Substitutions in a nanobody against a DjlA domain protein

The starting design is a 123-residue nanobody that rests its binding loops on a mostly helical face of the target, a co-chaperone DjlA N-terminal domain-containing protein from Pseudoalteromonas. Nothing here is measured: all structures and outcomes are computed predictions.

Target sequence: MKFEQLLNHLDSGTCVDQLQTESVVDLAVLLMSIDGEVCEKELTVLNQWIEKLCWNSEIEAGLYISNMITHCRDVIAKGDIEHFIHHRMKHIVDAPIKELAYKLTTQLAKADGIVTESESSALKVIEAEL

Starting nanobody: QVQLQESGGGLVQPGGSLRLSCAASGDRIILNRVGWYRQAPGHQRELVAVKPSDIITDYTESVKGRFTISRDNARKMVYLQMNSLKPEDTAVYYCNAEIFSISGNWVSIRNYWGQGTQVTVSS

Computed backbone of the complex, before any changes:
């Protein structure tokens, strides 16, 4: 399935399974957190993608995101970024969803116009696992 | 409506201790990054302690070993235990929190400040 076909399926209401959805969200939150503050613009983009991905969990996505931001800050402080990325990328088994993870994380990293070294390094790790 | 309310300030002798509390109120909120700041007359507000997560904690150098920030996420409480107080610790202490508001699958984030509580350390 090509990425464009995935986008068409999401627009028509077809859902991604929850494990892959969570893995995409986890990577997005990591990139949003990597340079410190999470901004409302980035969070708005992420919230909109969660709507398209059909979040299906007993835990509301808003609560999940807020808890994941705290977790990612700990991952960053401990220097565990590469391990975190490898772990989440393993759970993404569909090639177009791996492409979504990369495109979304790239979009979030570019939100301020300049991609930092920390963001660029994380994006290279994600790209290597496509 | 989200609010932060400090308590526990007061007058104490040098070498004494105080414990500040900060209560967050609001519907469906999560405390994220929390901290304490202080402002003495004629000075800029300065960081005292910040806790970005349950594991990570930072202090300004002048309070290390004497002050301890802690939190109770379930009760939406932030604390500052202040030991071995010195006259130079005299200031208004402000609670600061980055707070998530949850509405279904949507999350938003804002920073809030308390109104402050006076701590006076006098000989």
């Amino acid at each position: 399935m090509k990425f464009e076909q995935l986008l068409n399926h999401l627009d028509s209401g077809t859902c991604v399974d929850q494990l892959q959805t969570e893995s995409v969200v986890d990577l997005a939150v990591l990139l949003m957190s990597i340079d410190g503050e999470v901004c409302e613009k980035e969070l708005t983009v992420l919230n909109q993608w969660i709507e398209k991905l059909c979040w299906n969990s007993e835990i509301e996505a808003g609560l999940y995101i807020s808890n994941m931001i705290t977790h990612c800050r700990d991952v960053i402080a401990k220097g565990d970024i590469e391990h975190f990325i490898h772990h989440r990328m393993k759970h993404i088994v569909d090639a177009p969803i791996k492409e979504l993870a990369y495109k979304l994380t790239t979009q979030l990293a570019k939100a301020d116009g300049i991609v930092t070294e920390s963001e660029s390094s994380a994006l290279k790790v994600i790209e290597a696992e496509l | 409506q989200v609010q932060l309310q400090e308590s526990g300030g007061g007058l104490v002798q040098p070498g004494g201790s105080l414990r500040l509390s900060c209560a967050a109120s609001g519907d469906r909120i999560i405390l994220n990054r929390v901290g304490w700041y202080r402002q003495a007359p004629g000075h800029q507000r300065e960081l005292v302690a910040v806790k970005p997560s349950d594991i990570i904690t930072d202090y300004t150098e002048s309070v290390k070993g004497r002050f301890t920030i802690s939190r109770d996420n379930a009760r939406k409480m932030v604390y500052l235990q202040m030991n071995s107080l010195k006259p130079e610790d005299t200031a208004v202490y402000y609670c600061n929190a980055e707070i998530f508001s949850i509405s279904g699958n949507w999350v938003s984030i804002r920073n809030y400040w308390g109104q402050g509580t006076q701590v006076t350390v006098s000989s």

Numbering is sequential along each chain, with no antibody scheme. Residues belong to the binder unless marked as the target's.

CDR3 supplies most of the packing. F100 lies against target S66 and I69, I102 against target G62, N105 against target W55 and A61, and W106 against target N47, while V107 and I109 meet target L43. E98 forms a salt bridge with target R73, as R28 in CDR1 does with target E60. In CDR2, S53, I55 and I56 cover target D74, A77 and K78. Each round modifies the best design so far.

Problem 1. Classify the predicted effect of E98->Q and I102->M on affinity: enhancing, neutral or detrimental?

Solution. Strongly detrimental, with no reliable binding pose. Glutamine lacks the charge that pairs E98 with target R73, and methionine puts a longer, more flexible chain where I102 meets target G62. Either could be responsible.

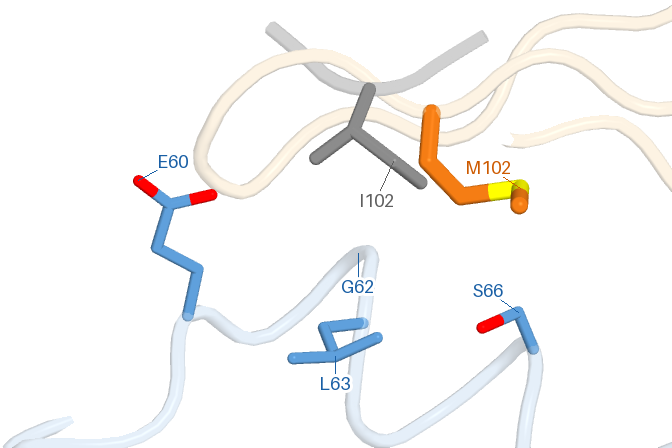
I102->M near target E60, G62, L63 and S66, with the old side chain gray, the new one orange and target residues blue. Each close-up shows one of several predicted models, with close polar atoms joined by dashes; the text goes by what most predictions agree on, which may be fewer bonds.

Problem 2. Are I56->L, E98->I and G104->P predicted to weaken the interaction?

Solution. Yes, severely, and the binder's placement becomes uncertain. Isoleucine cannot keep the salt bridge to target R73, and proline may strain the loop beside target E60, A61 and G62. Leucine reshapes the side chain that meets target A77.

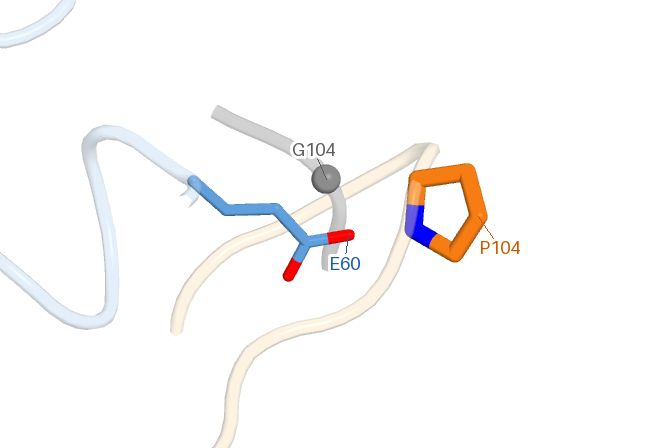
G104->P near target E60, overlaid on the earlier pose.

Problem 3. I need a binder at least as good as the best design so far. Is the variant with F100->Y, N105->G and S108->V expected to clear that bar?

Solution. No, it falls far short and has no dependable pose. Glycine removes the side chain lying against target W55 and A61, while tyrosine adds a hydroxyl to a ring beside nonpolar target I69. S108 only grazes target L43, so it has less to lose.

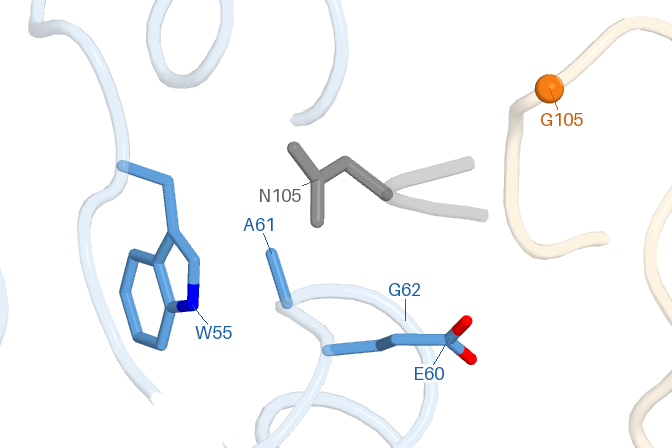
N105->G near target W55, A61 and G62, overlaid on the earlier pose.

Problem 4. Is the modelled effect of I30->V and I109->E on affinity enhancing, neutral or detrimental?

Solution. Highly detrimental, leaving no trustworthy pose. I30 only brushes target L63 and S66, whereas I109 rests on target L43. Placing a charge against that leucine is the likelier cost.

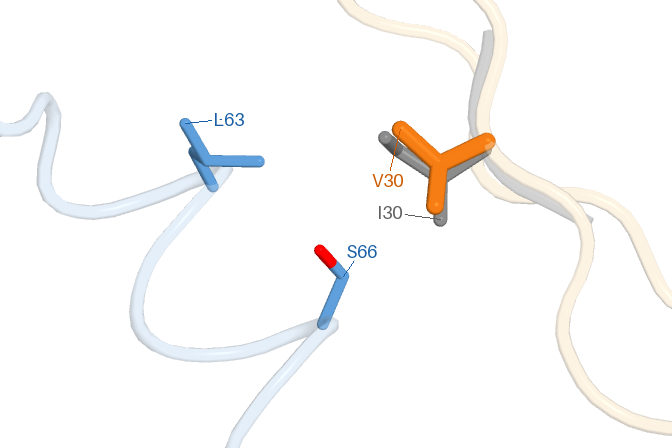
I30->V near target L63 and S66, overlaid on the earlier pose.

Problem 5. Do G104->K and I109->E weaken the predicted interaction?

Solution. Yes, greatly, and no clear pose emerges. Glutamate again replaces a hydrophobic partner of target L43. Lysine might in principle pair with target E60, but it sacrifices glycine's compactness and flexibility.

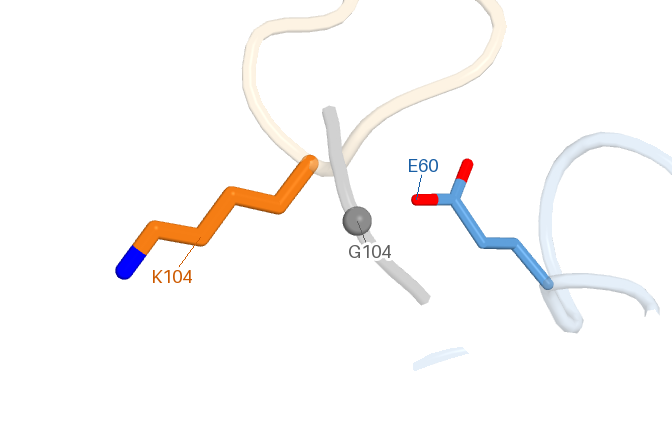
G104->K near target E60, overlaid on the earlier pose.

Problem 6. Is a variant with S53->A, F100->Y and N105->F expected to at least match the best design so far?

Solution. No, it is far worse and cannot be placed reliably. Alanine lacks the hydroxyl that S53 offers target D74. Phenylalanine cannot reproduce the hydrogen bond from N105 to the backbone of target A61, and tyrosine may again be a poor fit.

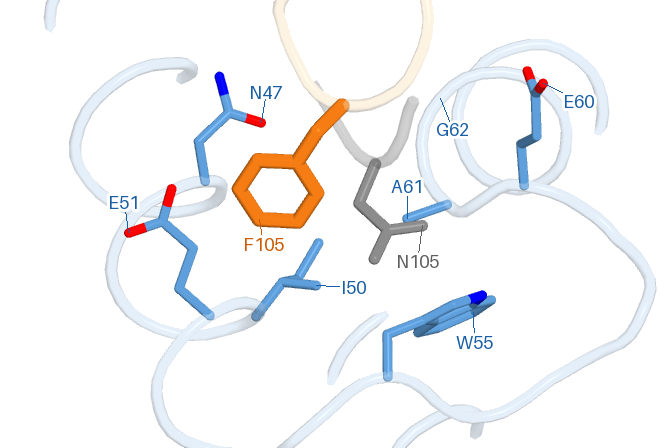
N105->F near target N47, E51, W55 and A61.

Problem 7. Classify the computed effect of G104->L and V107->L on affinity: enhancing, neutral or detrimental?

Solution. Strongly detrimental, with the pose unresolved. V107 fits among target L43, G62 and I65, and its backbone hydrogen bonds to target N47. Enlarging both it and G104 may crowd a loop that runs close to the target.

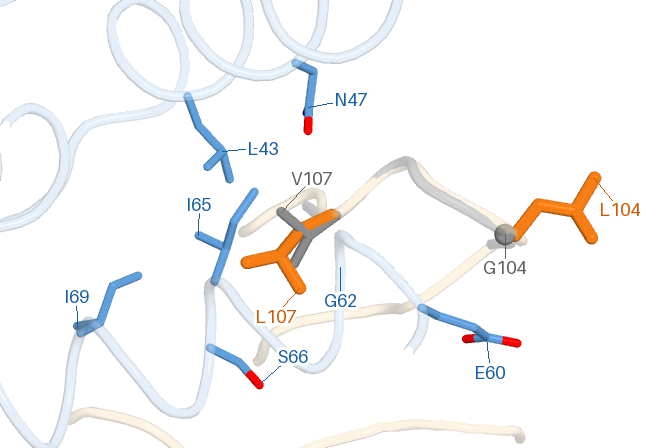
V107->L and G104->L near target L43, N47, E60, G62 and I65.

Problem 8. Are I30->V and N111->H predicted to weaken the interaction?

Solution. No, the modelled interaction tightens, and both are carried forward. V30 still only brushes target L63 and S66, and position 111 has no lasting contact before or after, so local contacts do not explain the gain. Elsewhere, R33 gains a hydrogen bond to the backbone of target G36, though it also nears the like-charged target R73, and the I109 backbone bonds to target E40. Tolerance of V30 points to I109->E as the trouble in round 4.

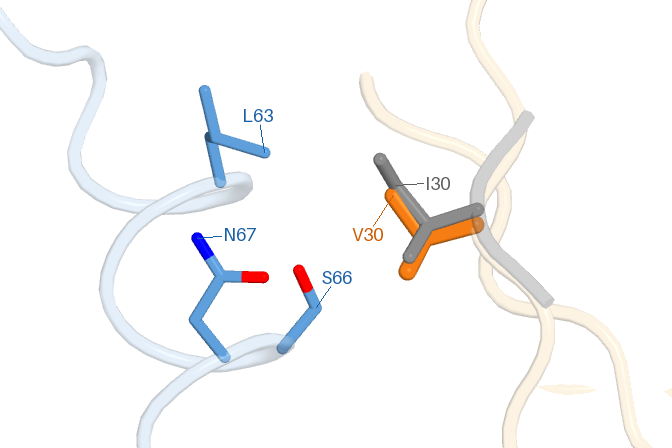
I30->V near target L63, S66 and N67.

Problem 9. The bar is now the round 8 design. Is a variant with N32->W, I55->A, E98->K and I109->M predicted to clear it?

Solution. No, it misses widely, with no credible pose. Lysine would turn attraction to target R73 into repulsion, and bulky tryptophan replaces a hydrogen-bonding partner of that arginine. Alanine offers target D74 and K78 less surface, while methionine alters the partner of target L43.

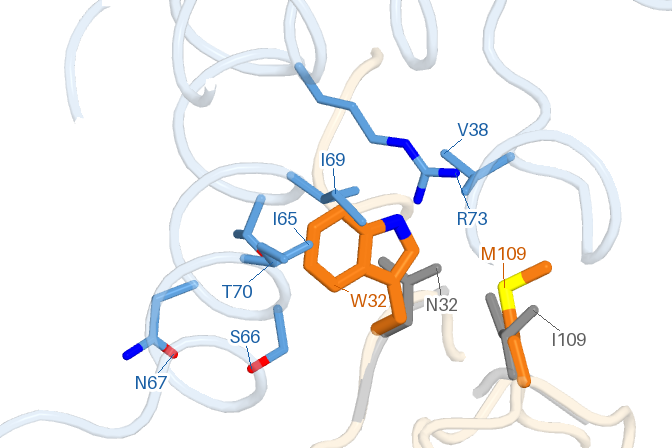
N32->W and I109->M near target V38, I69, T70 and R73, overlaid on the earlier pose.

Problem 10. Is the predicted effect of P52->I, I56->V and I109->L on affinity enhancing, neutral or detrimental?

Solution. Enhancing, and all three are kept. I52 packs against target R73, which proline hardly reaches. L109 loses the backbone bond to target E40 but covers target V38 as well as L43, and R33 gains a salt bridge with target E37. V56 eases off target A77. The added packing and charge pairing plausibly outweigh the losses.

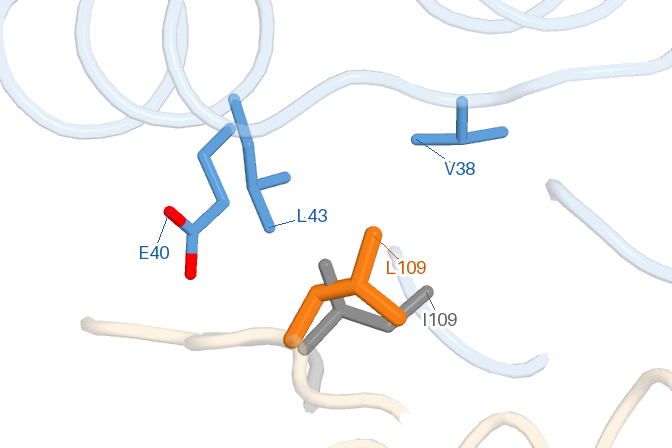
I109->L near target V38, E40 and L43.

Problem 11. Do D54->Y, I55->Y, E98->Q and I102->L weaken the computed interaction?

Solution. Yes, sharply, and the pose is uncertain. Replacing D54 should relieve repulsion from target D74, but adjacent tyrosines may be too large there. The charge that pairs with target R73 goes again, and leucine changes the shape presented to target G62 and L63.

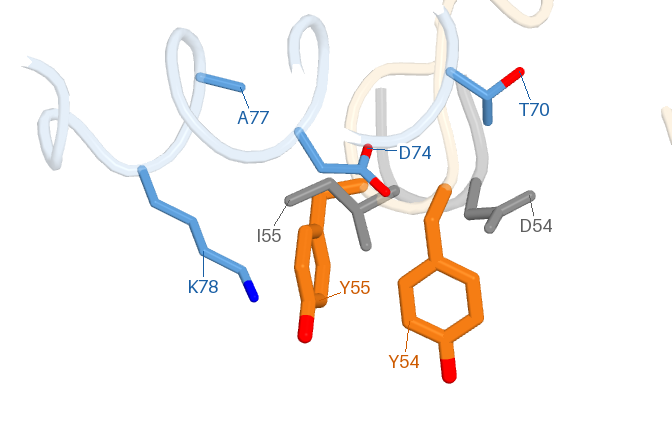
I55->Y and D54->Y near target T70, D74, A77 and K78, overlaid on the earlier pose.

Problem 12. Is the variant with R33->D and I55->V expected to be at least as good as the best design so far?

Solution. No, it falls far below. D33 trades a salt bridge with target E37 for one with target R73. V55 also meets that arginine, giving up packing against target D74 and K78 and a backbone bond to the former. S53 switches its hydrogen bond from target D74 to T70, suggesting that CDR2 slips along the helix.

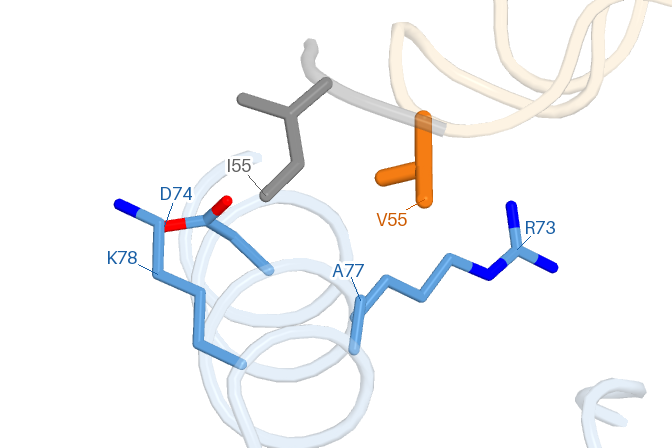
I55->V near target R73, D74, A77 and K78.

Problem 13. Classify the modelled effect of N32->G, S101->I, S103->R and S108->T on affinity: enhancing, neutral or detrimental?

Solution. Strongly enhancing, and all four are carried forward. The contacts explain little of this. G32 gives up hydrogen bonds to target T70 and R73, I101 and R103 make no persistent contact, and T108 only skims target E40 and L43. W106 does gain packing against target Q48, so the loops may settle differently.

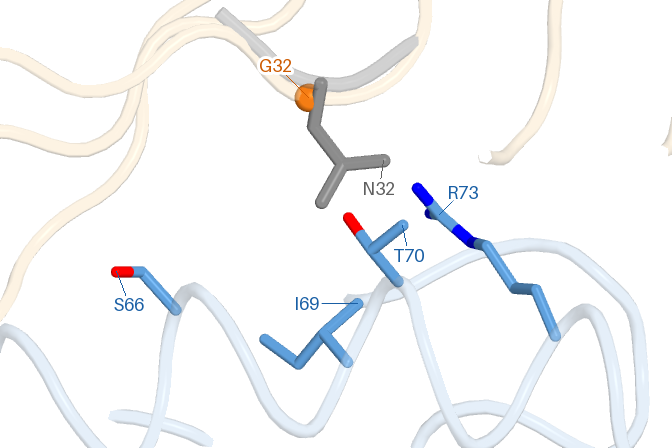
N32->G near target S66, I69, T70 and R73.

Problem 14. Are S53->N, D54->Y and V107->D predicted to weaken the interaction?

Solution. Yes, drastically, leaving no convincing pose. Aspartate would bury a charge where V107 meets target G62 and I65. The larger residues at 53 and 54 may also disturb hydrogen bonding to target D74.

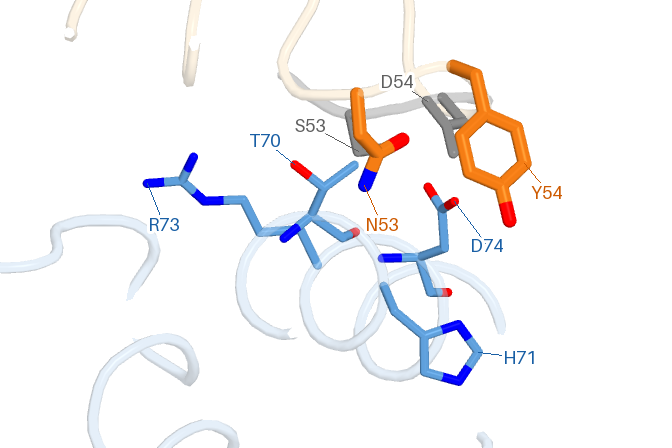
S53->N and D54->Y near target T70, H71, R73 and D74, overlaid on the earlier pose.

Problem 15. I need to match the best design so far. Is a variant with R28->M, I102->M, G104->W and R110->D predicted to manage it?

Solution. No, it falls far short. M28 loses the salt bridge to target E60, W104 loses glycine's backbone bond with target G62, and N105 leaves target W55. Together these suggest that this edge of the interface loosens. M102 keeps its packing against target G62 and L63, while D110 drops a faint contact with target E40.

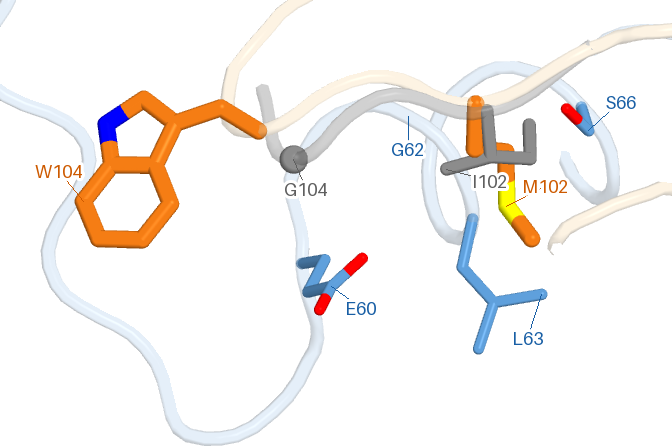
I102->M and G104->W near target E60, G62, L63 and S66.

Problem 16. Is the expected effect of R28->H, S53->D, I55->L and T108->I on affinity enhancing, neutral or detrimental?

Solution. Detrimental, though less so than the earlier setbacks. H28 no longer engages target E60. D53 packs against target T70 but replaces a hydrogen bond to target D74 with a like charge. These electrostatic changes are plausible causes, since L55 keeps its packing and I108 stays peripheral. W106 exchanges packing against target Q48 for a hydrogen bond to target E51.

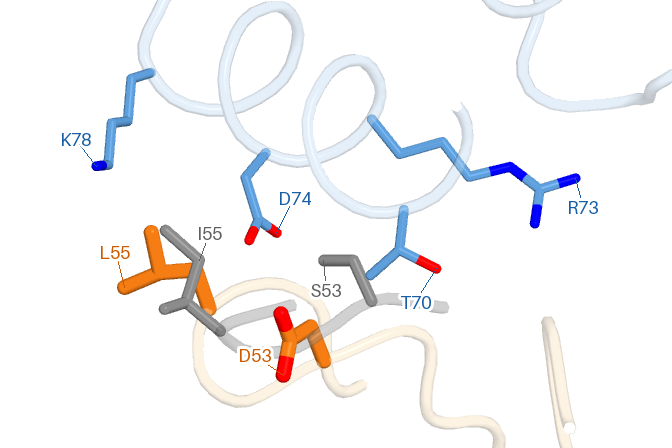
I55->L and S53->D near target T70, R73, D74 and K78.

Problem 17. Do G32->N, N105->G, V107->L and L109->V weaken the predicted interaction?

Solution. Yes, by a large margin. G105 loses the hold on target W55 and A61, neighbouring G104 loses its bond with target G62, and V109 no longer covers target V38. Those losses apparently outweigh the gains, which include hydrogen bonds from N32 to target S66, T70 and R73, and L107 packing against target S66.

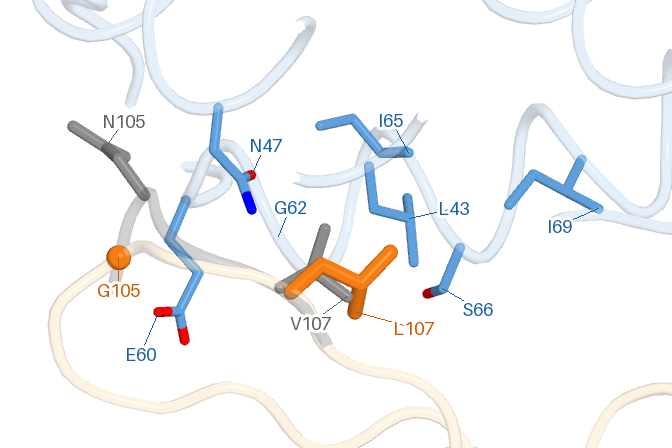
V107->L and N105->G near target L43, N47, G62, I65 and S66.

The best design overall comes from round 13. It carries I30->V, N32->G, P52->I, I56->V, S101->I, S103->R, S108->T, I109->L and N111->H, and is predicted to be far better than the start, with a confidently modelled interface.

Final nanobody: QVQLQESGGGLVQPGGSLRLSCAASGDRIVLGRVGWYRQAPGHQRELVAVKISDIVTDYTESVKGRFTISRDNARKMVYLQMNSLKPEDTAVYYCNAEIFIIRGNWVTLRHYWGQGTQVTVSS

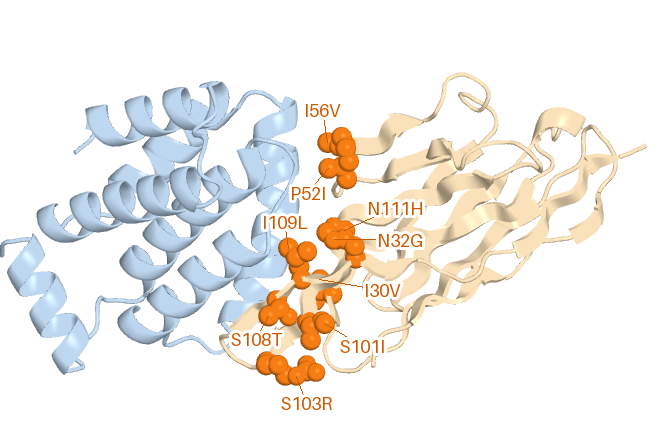
The final complex, with the target pale blue, the binder pale orange and side chains that differ from the start as orange spheres.

Because substitutions always come in groups, preferences at single positions are inferences. The predictions favor hydrophobic F100, I102, V107 and L109 across target V38, L43, G62, L63, I65 and I69, with aromatic W106 against target N47, Q48 and E51. They favor a small G104 and a hydrogen-bonding N105 beside the backbone of target A61 and G62. Around that core, they favor positive R28 for target E60, negative E98 and aliphatic I52 for target R73, R33 near target G36 and E37, and small polar S53 with aliphatic I55 at target D74.

The predictions disfavor variants that put an acid at 33, 53, 107 or 109, remove the charge at 28 or 98, enlarge G104 or replace N105. Extra hydrogen bonds elsewhere do not appear to make up for loosening the tip of CDR3.